# Reading a minibinder interface, swap by swap

The starting design is a 66-residue minibinder with two helices, modelled against the UPF0342 protein HMPREF3293_02283 from Eubacteriales.

Target sequence: MVNVYDKANELAGLIKQSDEYKAYDRIKDEVYEDEQNKRMIKDYKKLQFEAQAAYLTGQEPAPELMEKIQKMGEVLQFNPKITEFFSAEYKFNTLVSDVYKIIGDACDVGANMFDED

Starting design: NEREEKRKLYKELVKLYRKAYREMMKMLREAERRGDEEEEEEIFERYGLFLDILFQIIMRVKKSLQ

Both binder helices lie against the target's helical stretch from F49 to T57. The second also reaches the target's lysines K38, K42 and K45, and its helix running from E89 to Y100. Every structure and binding outcome here is a computational prediction, not a measurement.

Each mutant is built on, and compared with, the best design so far, called the incumbent. Swapped positions always belong to the binder.

## 1. Position 45

The binder's E45 only grazes target Y32. What happens to binding if we go with E to D at position 45?

Result: Predicted binding is roughly unchanged, and the incumbent stays. The aspartate forms a salt bridge with target K28 and a hydrogen bond to Y32. Such polar contacts may gain little because they compete with water.

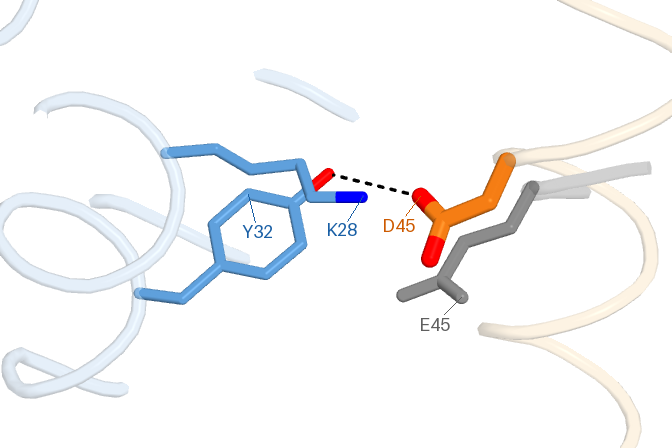
E to D at position 45 near target K28 and Y32, with the old side chain gray, the new one orange and target residues blue. Here and below, any dashes link polar atoms that lie close in one sampled model; the text follows the consensus of the predictions, so the two can differ.

## 2. Position 55

The binder's F55 rests against target Q52, Y55 and L56. In what direction, if any, does F to L at position 55 move binding?

Result: Downward, in the prediction, so the swap is dropped. Leucine keeps two of those partners but loses target Y55, as does the binder's M59. The smaller side chain probably fills this patch less well.

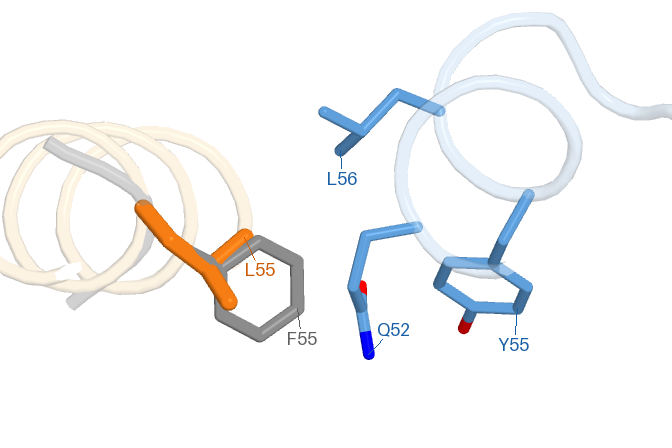
F to L at position 55, with target Q52, Y55 and L56.

## 3. Position 41

The binder's E41 lies against target K38 and K42, forming a salt bridge with K38. Does E to D at position 41 tend to improve or spoil binding?

Result: It is predicted to do neither, and the incumbent holds. Aspartate pairs with both lysines but packs only against K38. Either acid seems to suit this positive patch.

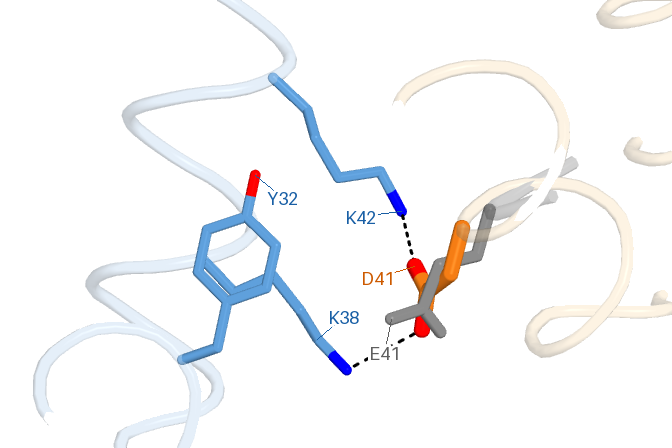
E to D at position 41, with target Y32, K38 and K42.

## 4. Position 17

The binder's Y17 hydrogen-bonds to target Q52 and sits against Q52, A53 and L56. What happens with Y to W at position 17?

Result: Predicted binding improves greatly, and this mutant becomes the incumbent. Tryptophan gives up the hydrogen bond, keeps the packing and extends to target F49. Its broader ring probably buries more of this largely nonpolar face. Farther off, binder Q56 gains a hydrogen bond to target S97, and binder S64 meets target F114.

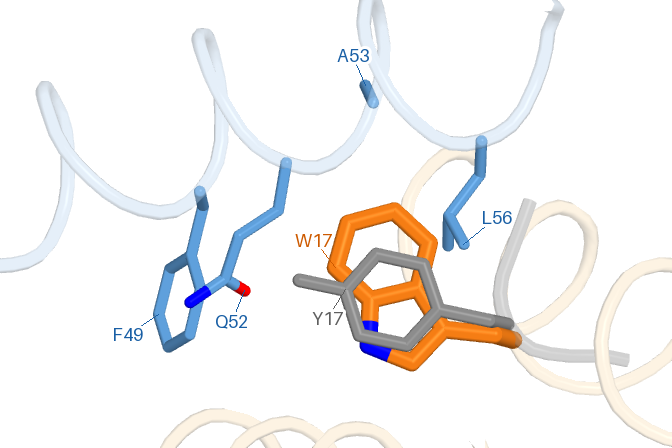
Y to W at position 17, with target F49, Q52, A53 and L56.

## 5. Positions 52 and 63

The binder's D52 forms a salt bridge with target K45, touches F49 and lies near the like-charged E89. Binder K63 just brushes target E116. Which way do D to E at position 52 and K to L at position 63 move binding?

Result: Computed binding stays put, and neither swap is kept. Glutamate preserves both the attraction and the likely repulsion, while leucine finds no lasting partner. The interface chemistry seems little altered.

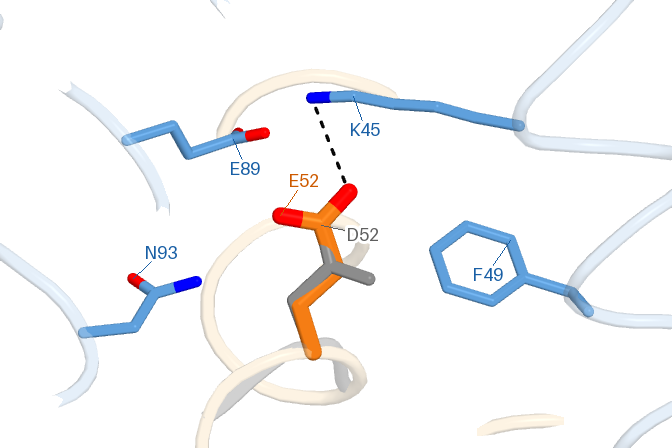
D to E at position 52, with target K45, F49, E89 and N93.

## 6. Positions 51 and 60

The binder's L51 touches target F49. Binder R60 hydrogen-bonds to target S97, pairs with D98 and leans on F114. Do L to I at position 51 and R to L at position 60 help or hurt?

Result: Predicted binding falls sharply, and both are discarded. Isoleucine still meets target F49, but leucine at 60 only skims S97 and M113. Binder W17 also loses target F49, and binder Q56 its bond to T94. Losing the arginine's polar links is a plausible cause, though this pair cannot separate the two swaps.

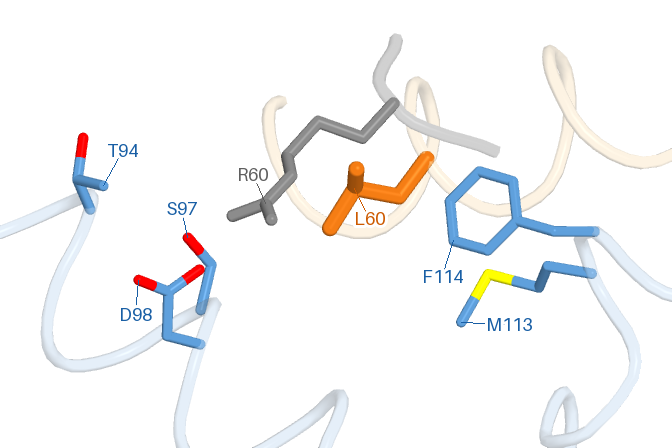
R to L at position 60, with target T94, S97, D98, M113 and F114.

## 7. Position 49

The binder's L49 nestles against target F92. What happens if we go with L to H at position 49?

Result: Binding is predicted to weaken, so leucine stays. Histidine hydrogen-bonds to target Y24 and N93 and touches Y24, E89 and F92, while binder Q56 slips off target N93. The contacts do not readily explain the decline; a rigid polar ring may fit awkwardly here.

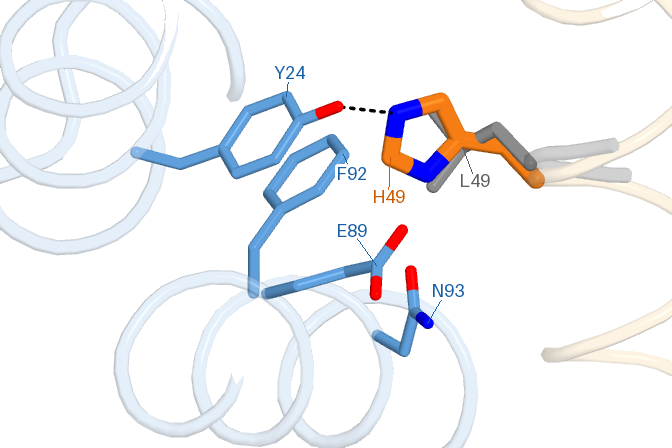
L to H at position 49, with target Y24, E89, F92 and N93.

## 8. Position 52

The binder's D52 sits by target F49, between the opposite charges of K45 and E89. In what direction, if any, does D to S at position 52 move binding?

Result: In no direction, by the prediction, and the incumbent remains. Serine hardly reaches these residues. Losing the salt bridge may be offset by relief from the repulsion.

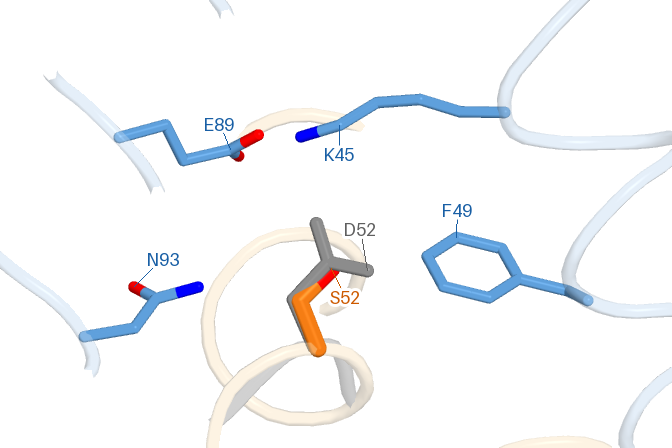
D to S at position 52, with target K45, F49, E89 and N93.

## 9. Position 49

The binder's L49 again starts against target F92. Does L to E at position 49 tend to improve or spoil binding?

Result: Neither, as modelled, so the swap is set aside. Glutamate leaves target F92, hydrogen-bonds to Y24 and approaches the negative E89. The F92 contact appears dispensable, and polarity alone cannot explain the histidine result.

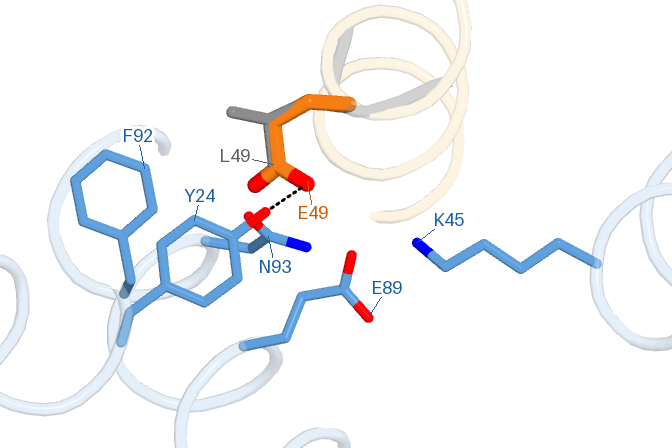
L to E at position 49, with target Y24, K45, E89, F92 and N93.

## 10. Positions 21 and 45

The binder's Y21 covers target F49 and A53, and binder E45 now rests on target Y32. What happens with Y to Q at position 21 and E to Y at position 45?

Result: Predicted binding gets much weaker, and neither is kept. Glutamine scarcely touches target F49 and A53, while the new tyrosine lies against K28. Binder F44 also loses target F49, and binder Q56 loses N93 and its bond to S97. Uncovering F49 is a likely cost, but neither swap is tested alone.

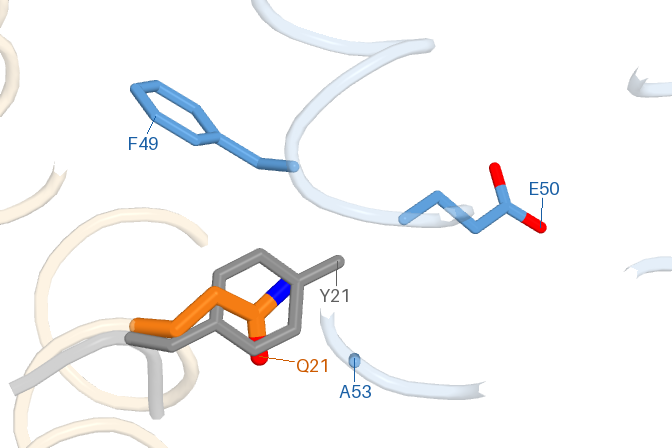
Y to Q at position 21, with target F49, E50 and A53.

## 11. Position 44

The binder's F44 fits among target K42, K45, K46 and F49. Which way does F to M at position 44 move binding?

Result: Predicted binding stays level, leaving the incumbent in place. Methionine touches the same residues. Lysine stems are nonpolar, so a flexible hydrophobic chain can apparently stand in for the ring.

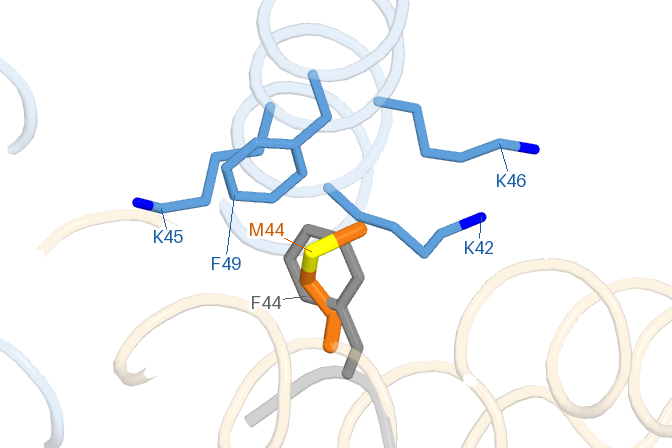
F to M at position 44, with target K42, K45, K46 and F49.

## 12. Position 49

The binder's L49 still touches target F92. Does L to M at position 49 help or hurt?

Result: It seems to do neither in the model, and is not adopted. Methionine trades target F92 for Y24, plausibly one modest aromatic contact for another.

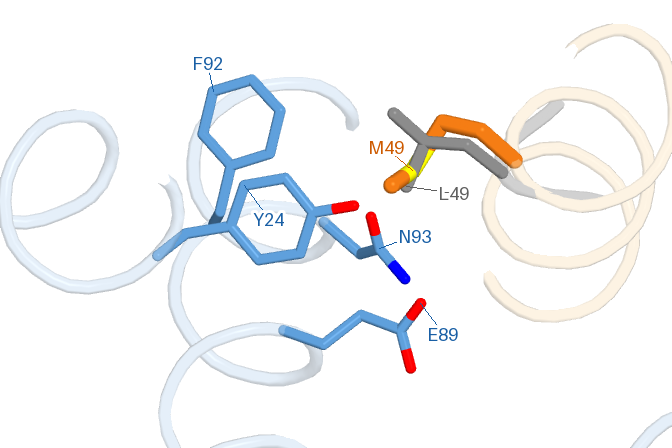
L to M at position 49, with target Y24, E89, F92 and N93.

## 13. Position 61

The binder's V61 touches M113 and F114 in the target's C-terminal loop. What happens if we go with V to Y at position 61?

Result: Predicted binding weakens, so valine stays. Tyrosine holds only target M113, while binder K6 loses M113 and binder I57 loses F114. The bulky ring may push the loop away.

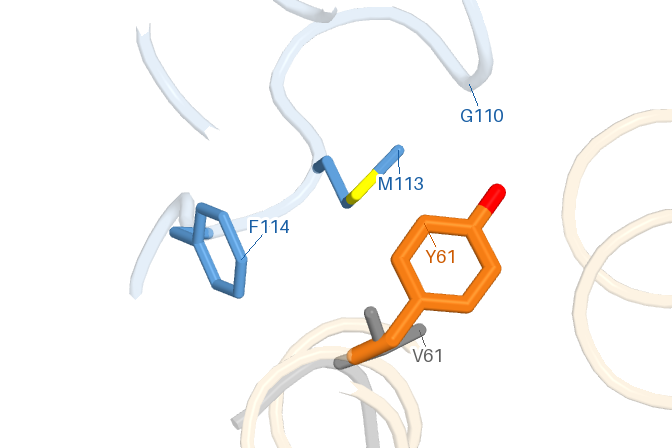
V to Y at position 61, with target G110, M113 and F114.

## 14. Position 45

The binder's E45 rests on target Y32. In what direction, if any, does E to Q at position 45 move binding?

Result: Computed binding holds steady, and the incumbent stands. Glutamine keeps that contact, and binder E41 no longer sits near the like-charged target E35. Charge at position 45 appears to matter little.

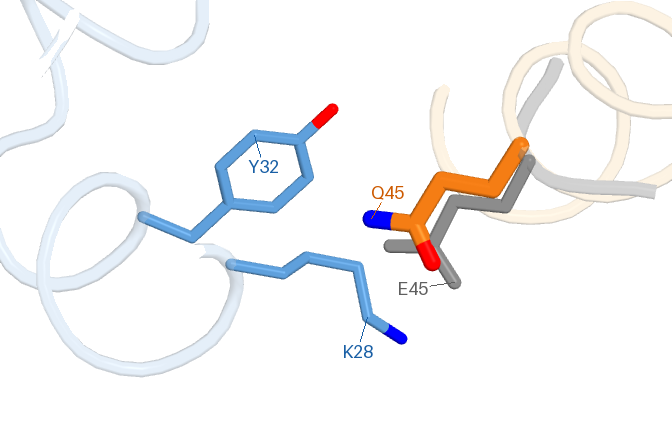
E to Q at position 45, with target K28 and Y32.

## 15. Position 44

The binder's F44 lies against target K42, K45, K46 and F49. Does F to W at position 44 tend to improve or spoil binding?

Result: It is predicted to improve it, giving a new incumbent. Tryptophan has the same partners but probably covers them more fully than phenylalanine or methionine. Binder E41 also gains a salt bridge with target K42 and is no longer close to E35.

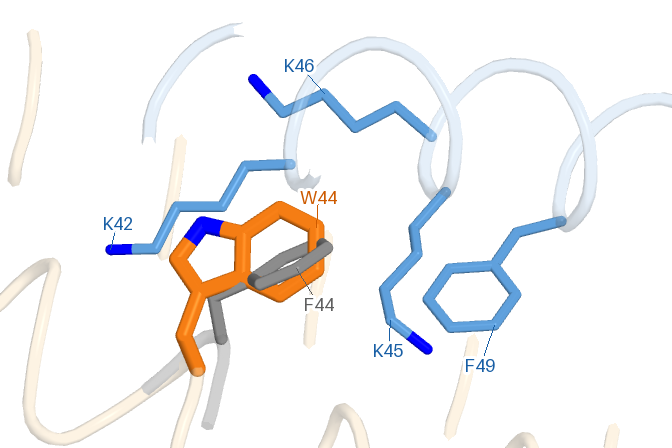
F to W at position 44, with target K42, K45, K46 and F49.

## 16. Position 60

The binder's R60 makes polar links to target S97 and D98 and touches F114. What happens with R to F at position 60?

Result: Predicted binding gets weaker, and arginine is retained. Phenylalanine keeps only target F114, and binder Q56 loses its bond to T94. Leucine at 60 shed the same polar links, suggesting that nonpolar packing cannot replace them.

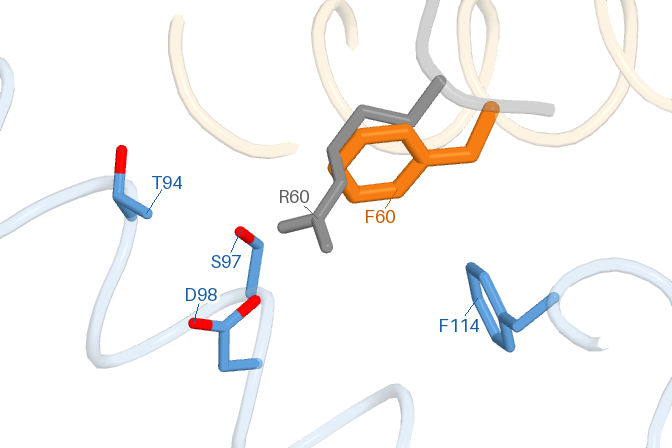
R to F at position 60, with target T94, S97, D98 and F114.

## 17. Position 56

The binder's Q56 touches target N93 and hydrogen-bonds to T94 and S97. Which way does Q to L at position 56 move binding?

Result: Predicted binding stays about the same, so the swap is not kept. Leucine lies against target Y90 and N93, while binder V61 and S64 lose target F114. The new packing may compensate for the lost hydrogen bonds.

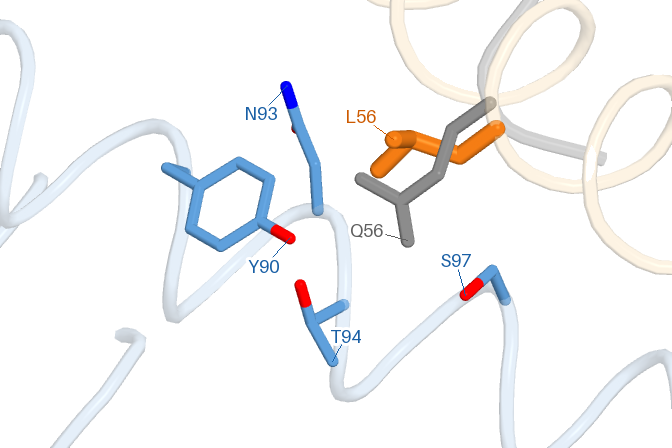
Q to L at position 56, with target Y90, N93, T94 and S97.

## 18. Positions 18 and 24

The binder's R18 touches target T57, and binder M24 touches target F49. Do R to L at position 18 and M to F at position 24 help or hurt?

Result: Together they improve predicted binding, and both are carried forward. Leucine keeps target T57 and adds A53, while phenylalanine sets a ring against F49. Both plausibly extend the nonpolar cover, but their shares are unknown.

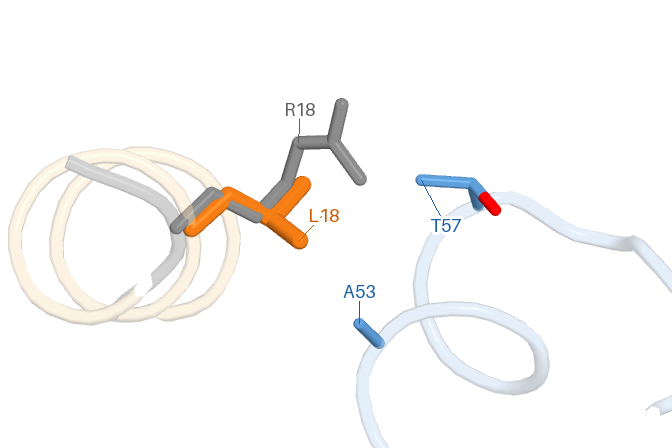
R to L at position 18, with target A53 and T57.

## What this target wants

The best design is mutant 18, carrying W17, L18, F24 and W44. It is predicted to bind far better than the starting design, with a confidently modelled interface.

Final design: NEREEKRKLYKELVKLWLKAYREFMKMLREAERRGDEEEEEEIWERYGLFLDILFQIIMRVKKSLQ

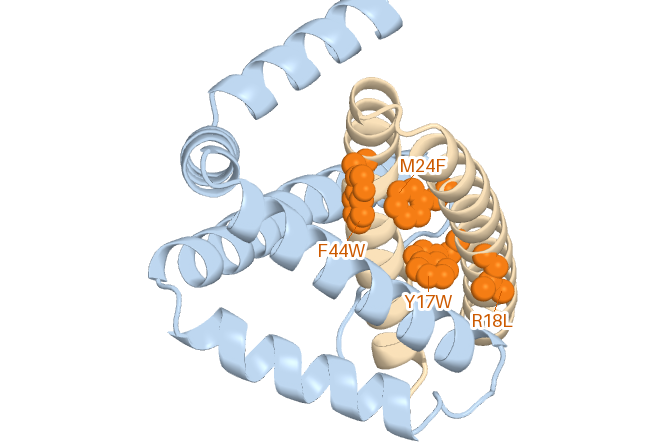
The final complex, with the target pale blue, the binder pale orange and side chains that differ from the start as orange spheres.

The predictions favor broad hydrophobic cover of the target's F49, A53 and L56. Tryptophan at binder position 17 gives the largest predicted gain, and another at 44 suits the lysine stems beside target F49. Phenylalanine is preferred to leucine at 55. L18 and F24 are supported as a pair, and Y21 looks worth keeping, though that evidence also comes from a double swap.

Farther along the binder, the predictions favor arginine at 60, facing target S97 and D98, and compact valine at 61, against M113 and F114. Either acid serves at 41. Positions 45, 49, 52 and 56 tolerate several substitutions, and extra polar contacts alone bring no predicted gain.

The models argue against shrinking the aromatic cover, putting a nonpolar residue at 60, or placing tyrosine at 61 or histidine at 49.